Side-chain swaps in a minibinder against an Ap4A hydrolase

Our target is a diadenosine tetraphosphate (Ap4A) hydrolase of the HIT family, from Streptosporangiales, or possibly one domain of it: MCENTTFFVRHDNYPSAPGHVELVPKRHIESFFDLTDQELTDFYALLLQARKILVEEYDPPHGYTIGVNEGRAAGRSIDHLHVHLIPRYFGDVDDPRGGIRQATPNWDPDSWR

And here is our starting minibinder, 65 residues long: MLSPRERRLRYVRQMIRFLKAGIADAKLYASNPDYADYEAEAEGIPNQQRKLRRYEREEQRLLAQ

In silico complex, binder last:
Amino acid sequence: MCENTTFFVRHDNYPSAPGHVELVPKRHIESFFDLTDQELTDFYALLLQARKILVEEYDPPHGYTIGVNEGRAAGRSIDHLHVHLIPRYFGDVDDPRGGIRQATPNWDPDSWR
Amino acid sequence: MLSPRERRLRYVRQMIRFLKAGIADAKLYASNPDYADYEAEAEGIPNQQRKLRRYEREEQRLLAQ
């Protein structure tokens, strides 16, 4: 899809939404916390570029879920860092309240109004 | 202004388009021995194809309404 000096964008192999891509560092690093300053700068620049491409190629998303499954306890399946960019559209789930909390312990929609 | 059916149909069609592009990319990487780190690409293609067929069936159901 697109790339810069230290990161590239690829299709997610198990996409949960149209336009679900991953931003992946070219250097083999496992942890988001191990990014260099340059890599962090390049990551954000590429994130903006990827969002622009998604808006050009798909109906403009109504929002985004952006995140990292850091560590096996958070559901990491591959030991190379990948940052998810997931376009969101009104109605794509019945109740979007809580966002990423819906995938974590003790989520309770009744406490979230 | 789109109805709920029309909004779902547009969403489903975008998912179909995205899955087709992703499957094409996965097949390309799986056919290149220099991408051995992506050998799981070939193993995941049947799952992506099953998901694509499910969305294609949903598209047909929505078109038939």

All the structures and outcomes we discuss are predicted by a model, and none is measured in an experiment.

The site centres on a target strand carrying Arg10 and His11 and the loop that follows it, with Pro15 and Pro18. The binder's first helix lays Tyr11, Met15, Phe18 and Leu19 against that loop, while its Arg10, Gln14 and Arg17 meet the target's stretch from Glu57 to Asp59. Its second helix reaches target Arg10 and Asn13. Notice that each chain has an Arg10. We compare every candidate with the current lead, meaning the best design so far.

We begin with M15L and Q48Y together, and the candidate ranks about level with the start. In the first helix, leucine keeps methionine's contacts with target Pro15 and Pro18 but loses Ala17. In the second, tyrosine still rests on target Asn13 and adds hydrogen bonds to target Arg10 and the His11 backbone. Elsewhere, binder Arg17 gains a salt bridge to target Glu57, while binder Lys51 loses its hydrogen bond to the target backbone. Gains and losses may cancel, and we keep the starting design.

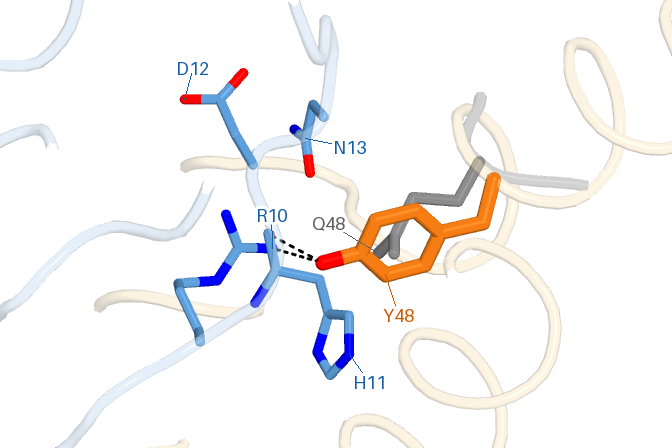
Q48Y near target Arg10 to Asn13, with the old binder laid onto the new pose; the old side chain is gray, the new one orange and the target blue. Each close-up shows one of several predicted models, with close polar atoms joined by dashes; the description keeps to bonds found in a majority of the models.

Next come D25N and Y38L, a pair that is predicted to bind worse. In the current lead, Asp25 hydrogen-bonds to target His11 and Tyr38 lies against target Arg10. With the charge and the ring both removed, the model cannot place the binder reliably. Either loss could be responsible, and neither swap is kept.

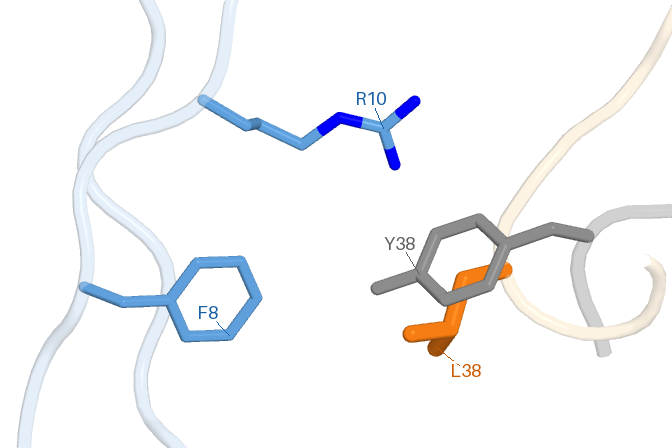
Y38L beside target Phe8 and Arg10.

With F18V alone, the design ranks worse. The binder's Phe18 nestles among target His11, Pro15, Pro18, Gly19, His20, Val21 and Tyr58. With valine, the binding geometry becomes uncertain, presumably because a short, branched side chain cannot fill the space the ring occupies. Phenylalanine stays.

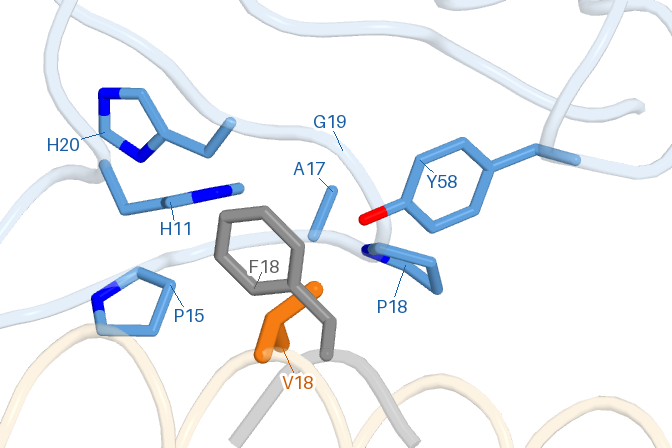
F18V among target His11, Pro15, Pro18 and Tyr58.

Combining Y11M with R17L leaves predicted binding essentially unchanged. Methionine retains the contact with target Pro18 but gives up Tyr89 and Asp92. Leucine still leans on target Tyr58, though it cannot make arginine's hydrogen bond to the Glu57 backbone. Those lost contacts seem dispensable in this combination, but the current lead stands.

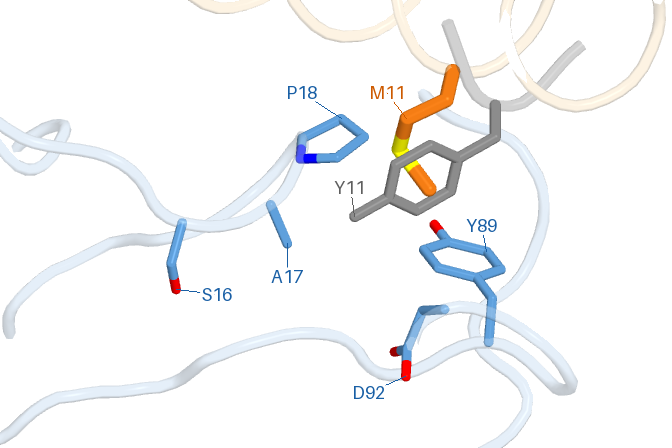
Y11M near target Pro18, Tyr89 and Asp92.

Now take D25E. The modelled interaction gets stronger. Glutamate keeps aspartate's hydrogen bond to target His11, adds one to that residue's backbone, and rests against both His11 and target Arg10. Binder Tyr35 also picks up a hydrogen bond to that arginine. The charge is the same, so the likely advantage is the reach of an extra methylene group. This candidate becomes the current lead.

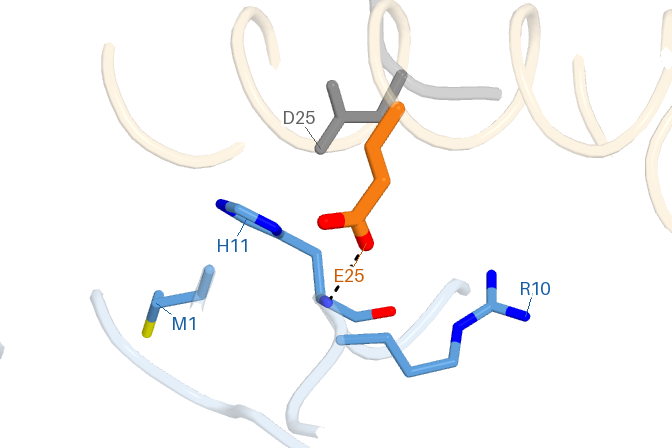
D25E with target Met1, Arg10 and His11.

On that background, Y11W is predicted to stabilize the complex. Tyrosine touches target Pro18 and Tyr89, and tryptophan holds both while extending to Ala17. Its larger ring system probably covers more of this nonpolar edge of the loop. We carry Trp11 forward along with Glu25.

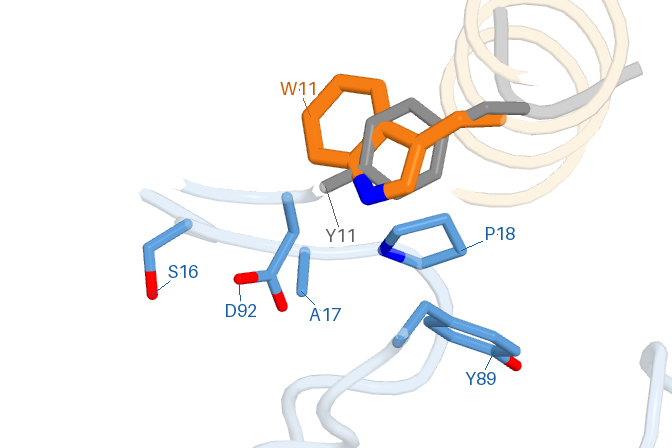
Y11W against target Ala17, Pro18 and Tyr89.

One position earlier in the binder, R10Y ranks far worse. Arginine forms a salt bridge with target Asp59, whereas uncharged tyrosine merely lies against it. A helical turn away, binder Gln14 also loses its hold on target Tyr58 and Asp59, backbone hydrogen bond included. That suggests the charge pair helps seat this whole stretch of helix, and we keep the arginine.

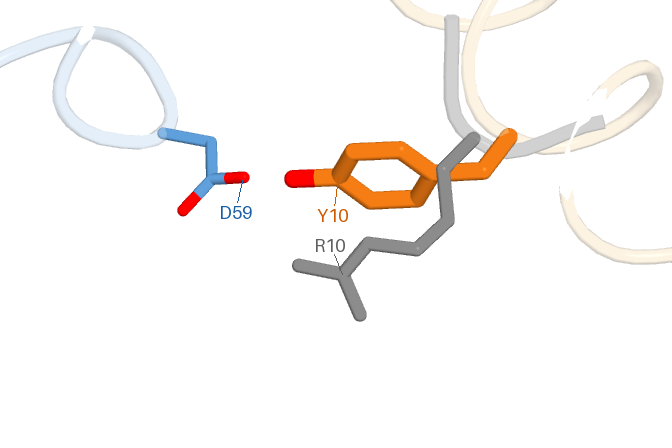
R10Y on the binder, opposite target Asp59.

Back at position 11, W11I makes the design less likely to bind, by the model. Isoleucine reaches only target Pro18, leaving behind Ala17 and Tyr89. Being hydrophobic is apparently not enough to match tryptophan, and the swap is dropped.

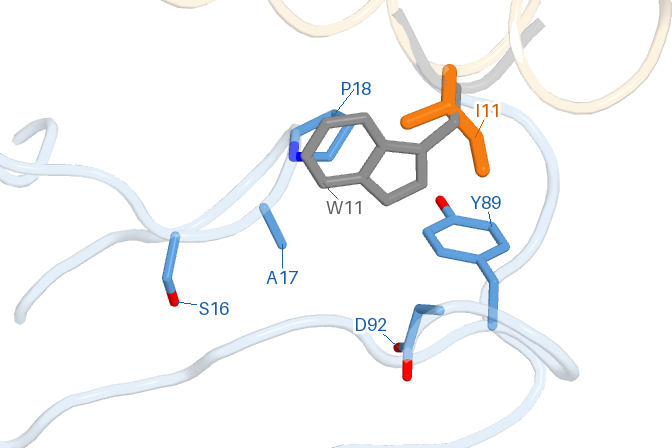
W11I near target Ala17, Pro18 and Tyr89.

Then we have W11F, which is predicted to bind worse than the current lead. Phenylalanine is aromatic, yet it too touches only target Pro18. Taking the variants at this position together, the advantage seems to lie in spanning target Ala17, Pro18 and Tyr89 at once, which only tryptophan does. It remains in place.

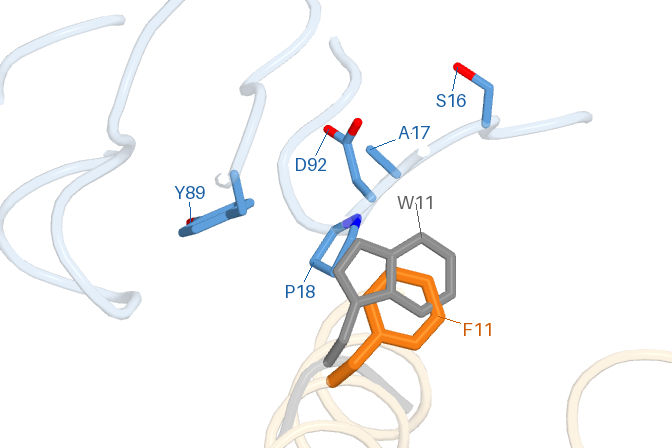
W11F near target Ala17, Pro18 and Tyr89.

Moving to the second helix, E41F with K51Q ranks better. Glu41 has a salt bridge to target Arg10 and a hydrogen bond to Asn13, and phenylalanine trades these for packing against the arginine, whose flat, charged end can pair well with a ring. Lys51 only grazes target Tyr14, and glutamine finds no lasting partner. Around them, the backbone of binder Ala40 gains a hydrogen bond to target Asn13, while binder Tyr29 and Tyr35 let go of target Arg10. We cannot divide the credit between the swaps, and both enter the current lead.

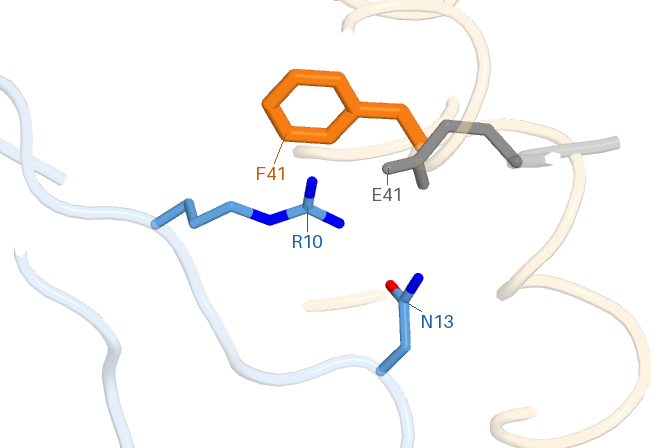
E41F beside target Arg10 and Asn13.

With Q14V, the modelled interaction gets much weaker. Valine still touches target Pro18 and Tyr58, but it loses Asp59, to whose backbone glutamine makes a hydrogen bond. Binder Trp11 also slips off target Ala17. The missing bond is a plausible cause, and valine's poor fit to helices may add to the cost. We retain Gln14.

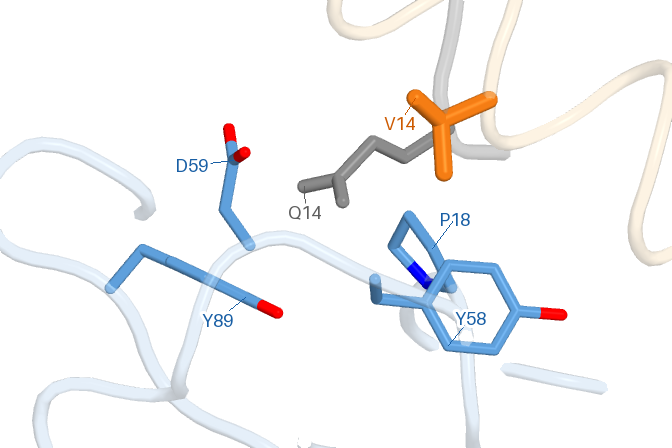
Q14V among target Pro18, Tyr58 and Asp59.

The next candidate pairs F41E with Q48R and is predicted to destabilize the complex. Where Gln48 simply rests on target Asn13, arginine hydrogen-bonds to it and to the backbone of His11 and Asp12. But the restored Glu41 only brushes target Arg10, without its earlier salt bridge, and binder Ala40 loses its bond to target Asn13. Removing the ring may outweigh the new hydrogen bonds, although the pair cannot establish that. Both swaps are set aside.

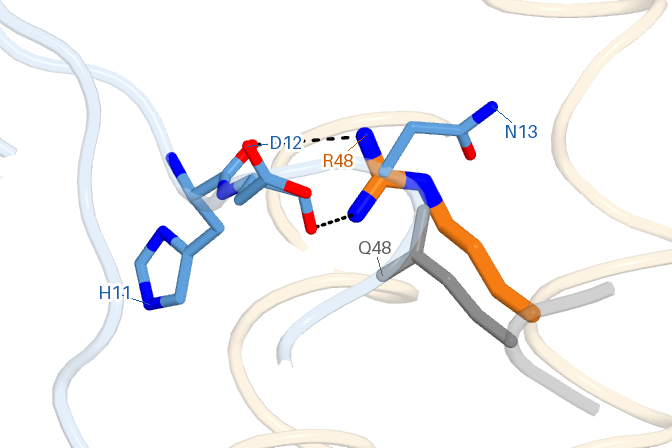
Q48R alongside target His11, Asp12 and Asn13.

Consider F18R: this design is far less likely to bind, by the model. Arginine keeps contact with target His11, Pro15, Pro18 and Tyr58, and even hydrogen-bonds to the backbone of Asp12 and His20. However, the ring's packing against target Gly19, His20 and Val21 is gone. Burying a charge in this largely nonpolar hollow probably costs more than the bonds return, and Phe18 stays.

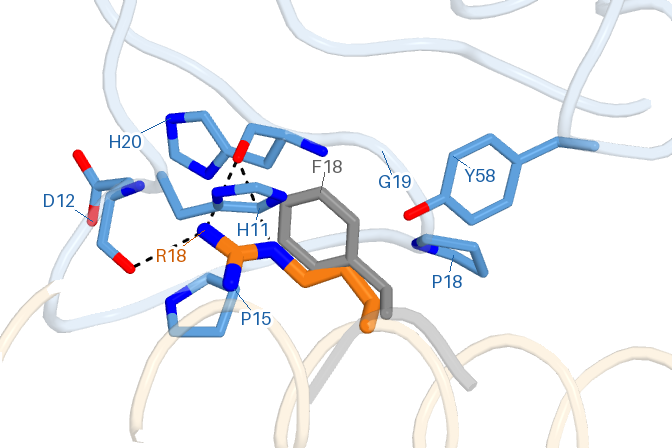
F18R surrounded by target His11, Asp12, Pro15, Pro18, His20 and Tyr58.

Q14N and Q48N shorten two binder glutamines, and together they rank worse. Asn14 remains against target Pro18 and Tyr58 but falls short of Asp59. Asn48 exchanges packing on target Asn13 for a hydrogen bond to its backbone, and binder Leu19 comes away from target Pro15. The resemblance to valine points toward position 14, though the other swap may contribute. The current lead keeps both glutamines.

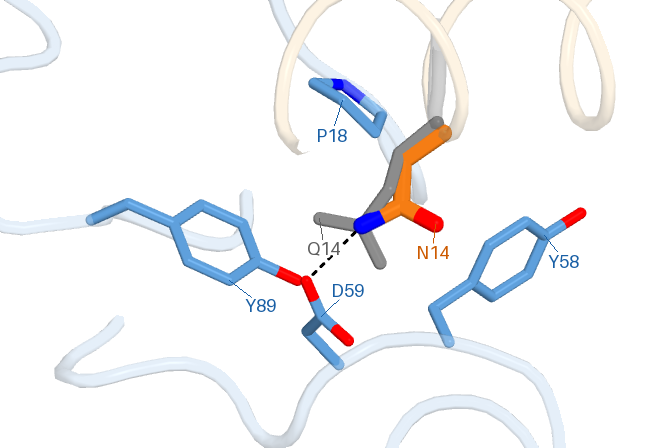
Q14N near target Pro18, Tyr58 and Asp59.

In the loop between the binder's helices, D37H makes no appreciable difference to the ranking. Aspartate only skims target Arg10, Ile78 and His80, and histidine settles on nothing. Binder Phe41 gains contact with target Phe8, while binder Trp11 loses target Tyr89 and Asp92. Neither side chain at 37 appears to contribute much, and aspartate is retained.

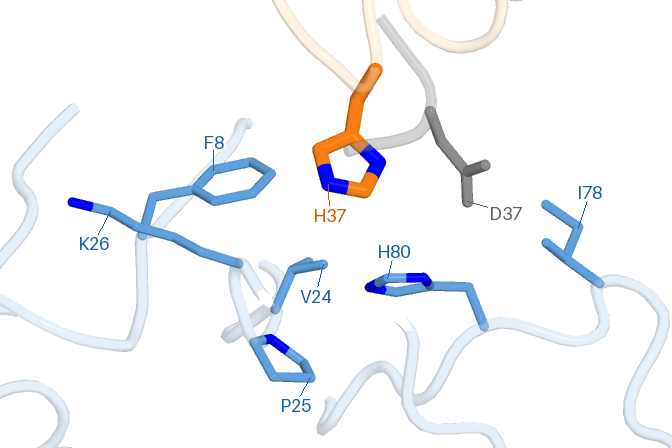
D37H with target Phe8, Lys26, Ile78 and His80.

R17K arrives with N47I, and the candidate is predicted to bind better. In the current lead, Arg17 just lies against target Tyr58; lysine does that and also hydrogen-bonds to the Glu57 backbone. Isoleucine gives up asparagine's bond to the backbone of target Asn13 but stays on Tyr14, whose ring may prefer a nonpolar neighbour. Binder Gln51 now bonds to that backbone instead. Either swap could supply the gain, and both go forward.

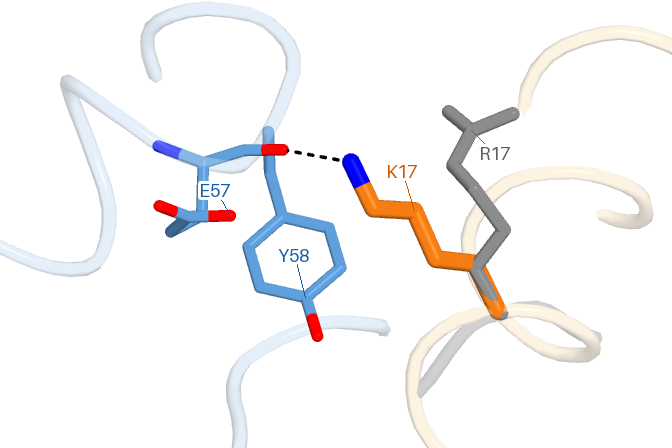
R17K next to target Glu57 and Tyr58.

Now Q14R, which weakens the modelled interaction. Arginine forms a salt bridge with target Asp59 and reaches Tyr89, but it loses Tyr58 and the hydrogen bond to the Asp59 backbone. Valine, asparagine and arginine all lack that bond, so glutamine's particular length and geometry seem to matter more than an added charge pair. We stay with glutamine.

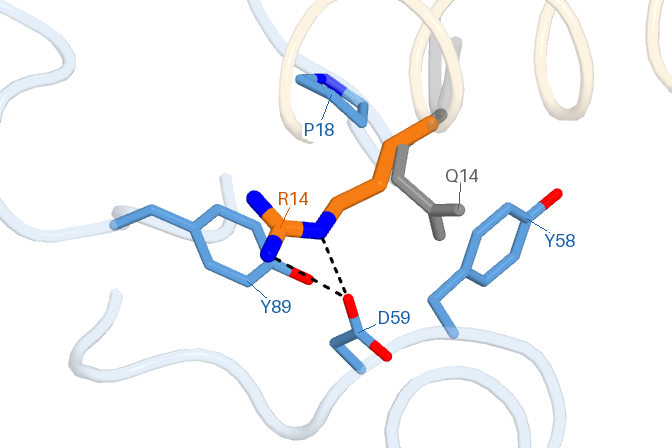
Q14R among target Pro18, Tyr58, Asp59 and Tyr89.

Further along the first helix, G22L is predicted to destabilize the complex severely. Glycine scarcely meets target His11, whereas leucine presses against His11, Asp12, Asn13 and Pro15. Some polar contacts appear elsewhere, but binder Ala21, Glu25 and Ala40 lose their contacts with target His11, Met1 and Asn13, respectively. The added bulk probably wedges apart surfaces that otherwise sit close. Glycine is kept.

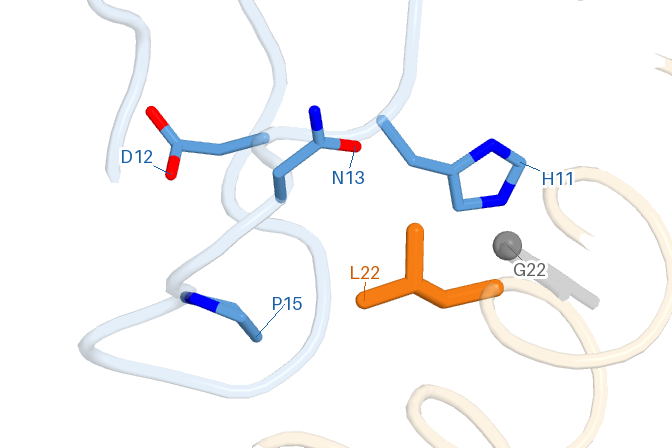
G22L facing target His11, Asp12, Asn13 and Pro15.

Returning to the binder's loop, D37G ranks better. Asp37 by now rests on target Phe8, and glycine hardly touches it. The new contacts are elsewhere: binder Ala36 settles on target Phe8, binder Tyr29 hydrogen-bonds to target Glu3, and binder Trp11 regains target Asp92. Others are lost, including that of binder Gln14 with target Tyr58. Glycine's flexibility may let the loop sit more comfortably, though the contacts alone do not explain the result. The swap is adopted.

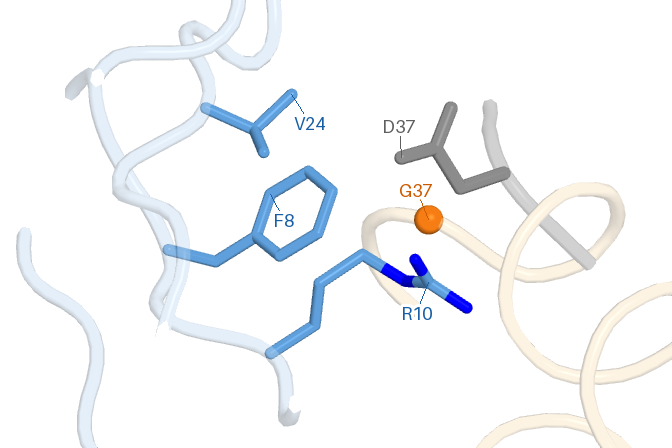
D37G near target Phe8, Arg10 and Val24.

That candidate is the best overall. It carries Y11W, R17K, D25E, D37G, E41F, N47I and K51Q, ranks far better than the start, and has a confidently predicted interface.

Here is its sequence: MLSPRERRLRWVRQMIKFLKAGIAEAKLYASNPDYAGYEAFAEGIPIQQRQLRRYEREEQRLLAQ

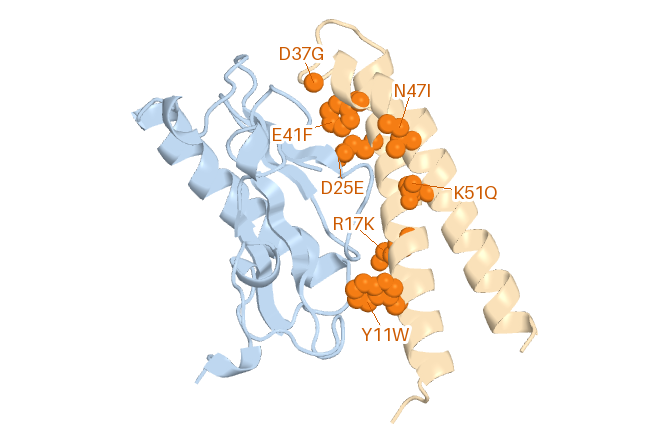
The final complex, with the target pale blue, the binder pale orange and the side chains that differ from the start as orange spheres.

So what does this target want? On the binder's first helix, the predictions favor phenylalanine at 18, in the hollow by target Pro15 and Pro18, and a broad tryptophan ring at 11. Facing target Asp59, they favor arginine at 10 for the salt bridge and glutamine at 14 for the backbone hydrogen bond. They prefer glutamate's reach at 25, toward target His11, and glycine at both 22 and 37. With less certainty, because these swaps come in pairs, they favor an aromatic ring at 41 against target Arg10, a nonpolar side chain at 47 against target Tyr14, and lysine at 17 near target Glu57.

The changes to avoid, by these predictions, are a small or charged residue at binder position 18, a smaller side chain in place of Trp11, loss of the charge at 10, replacement of Gln14, and bulk at 22. Extra contacts do not appear to make up for disturbing those positions.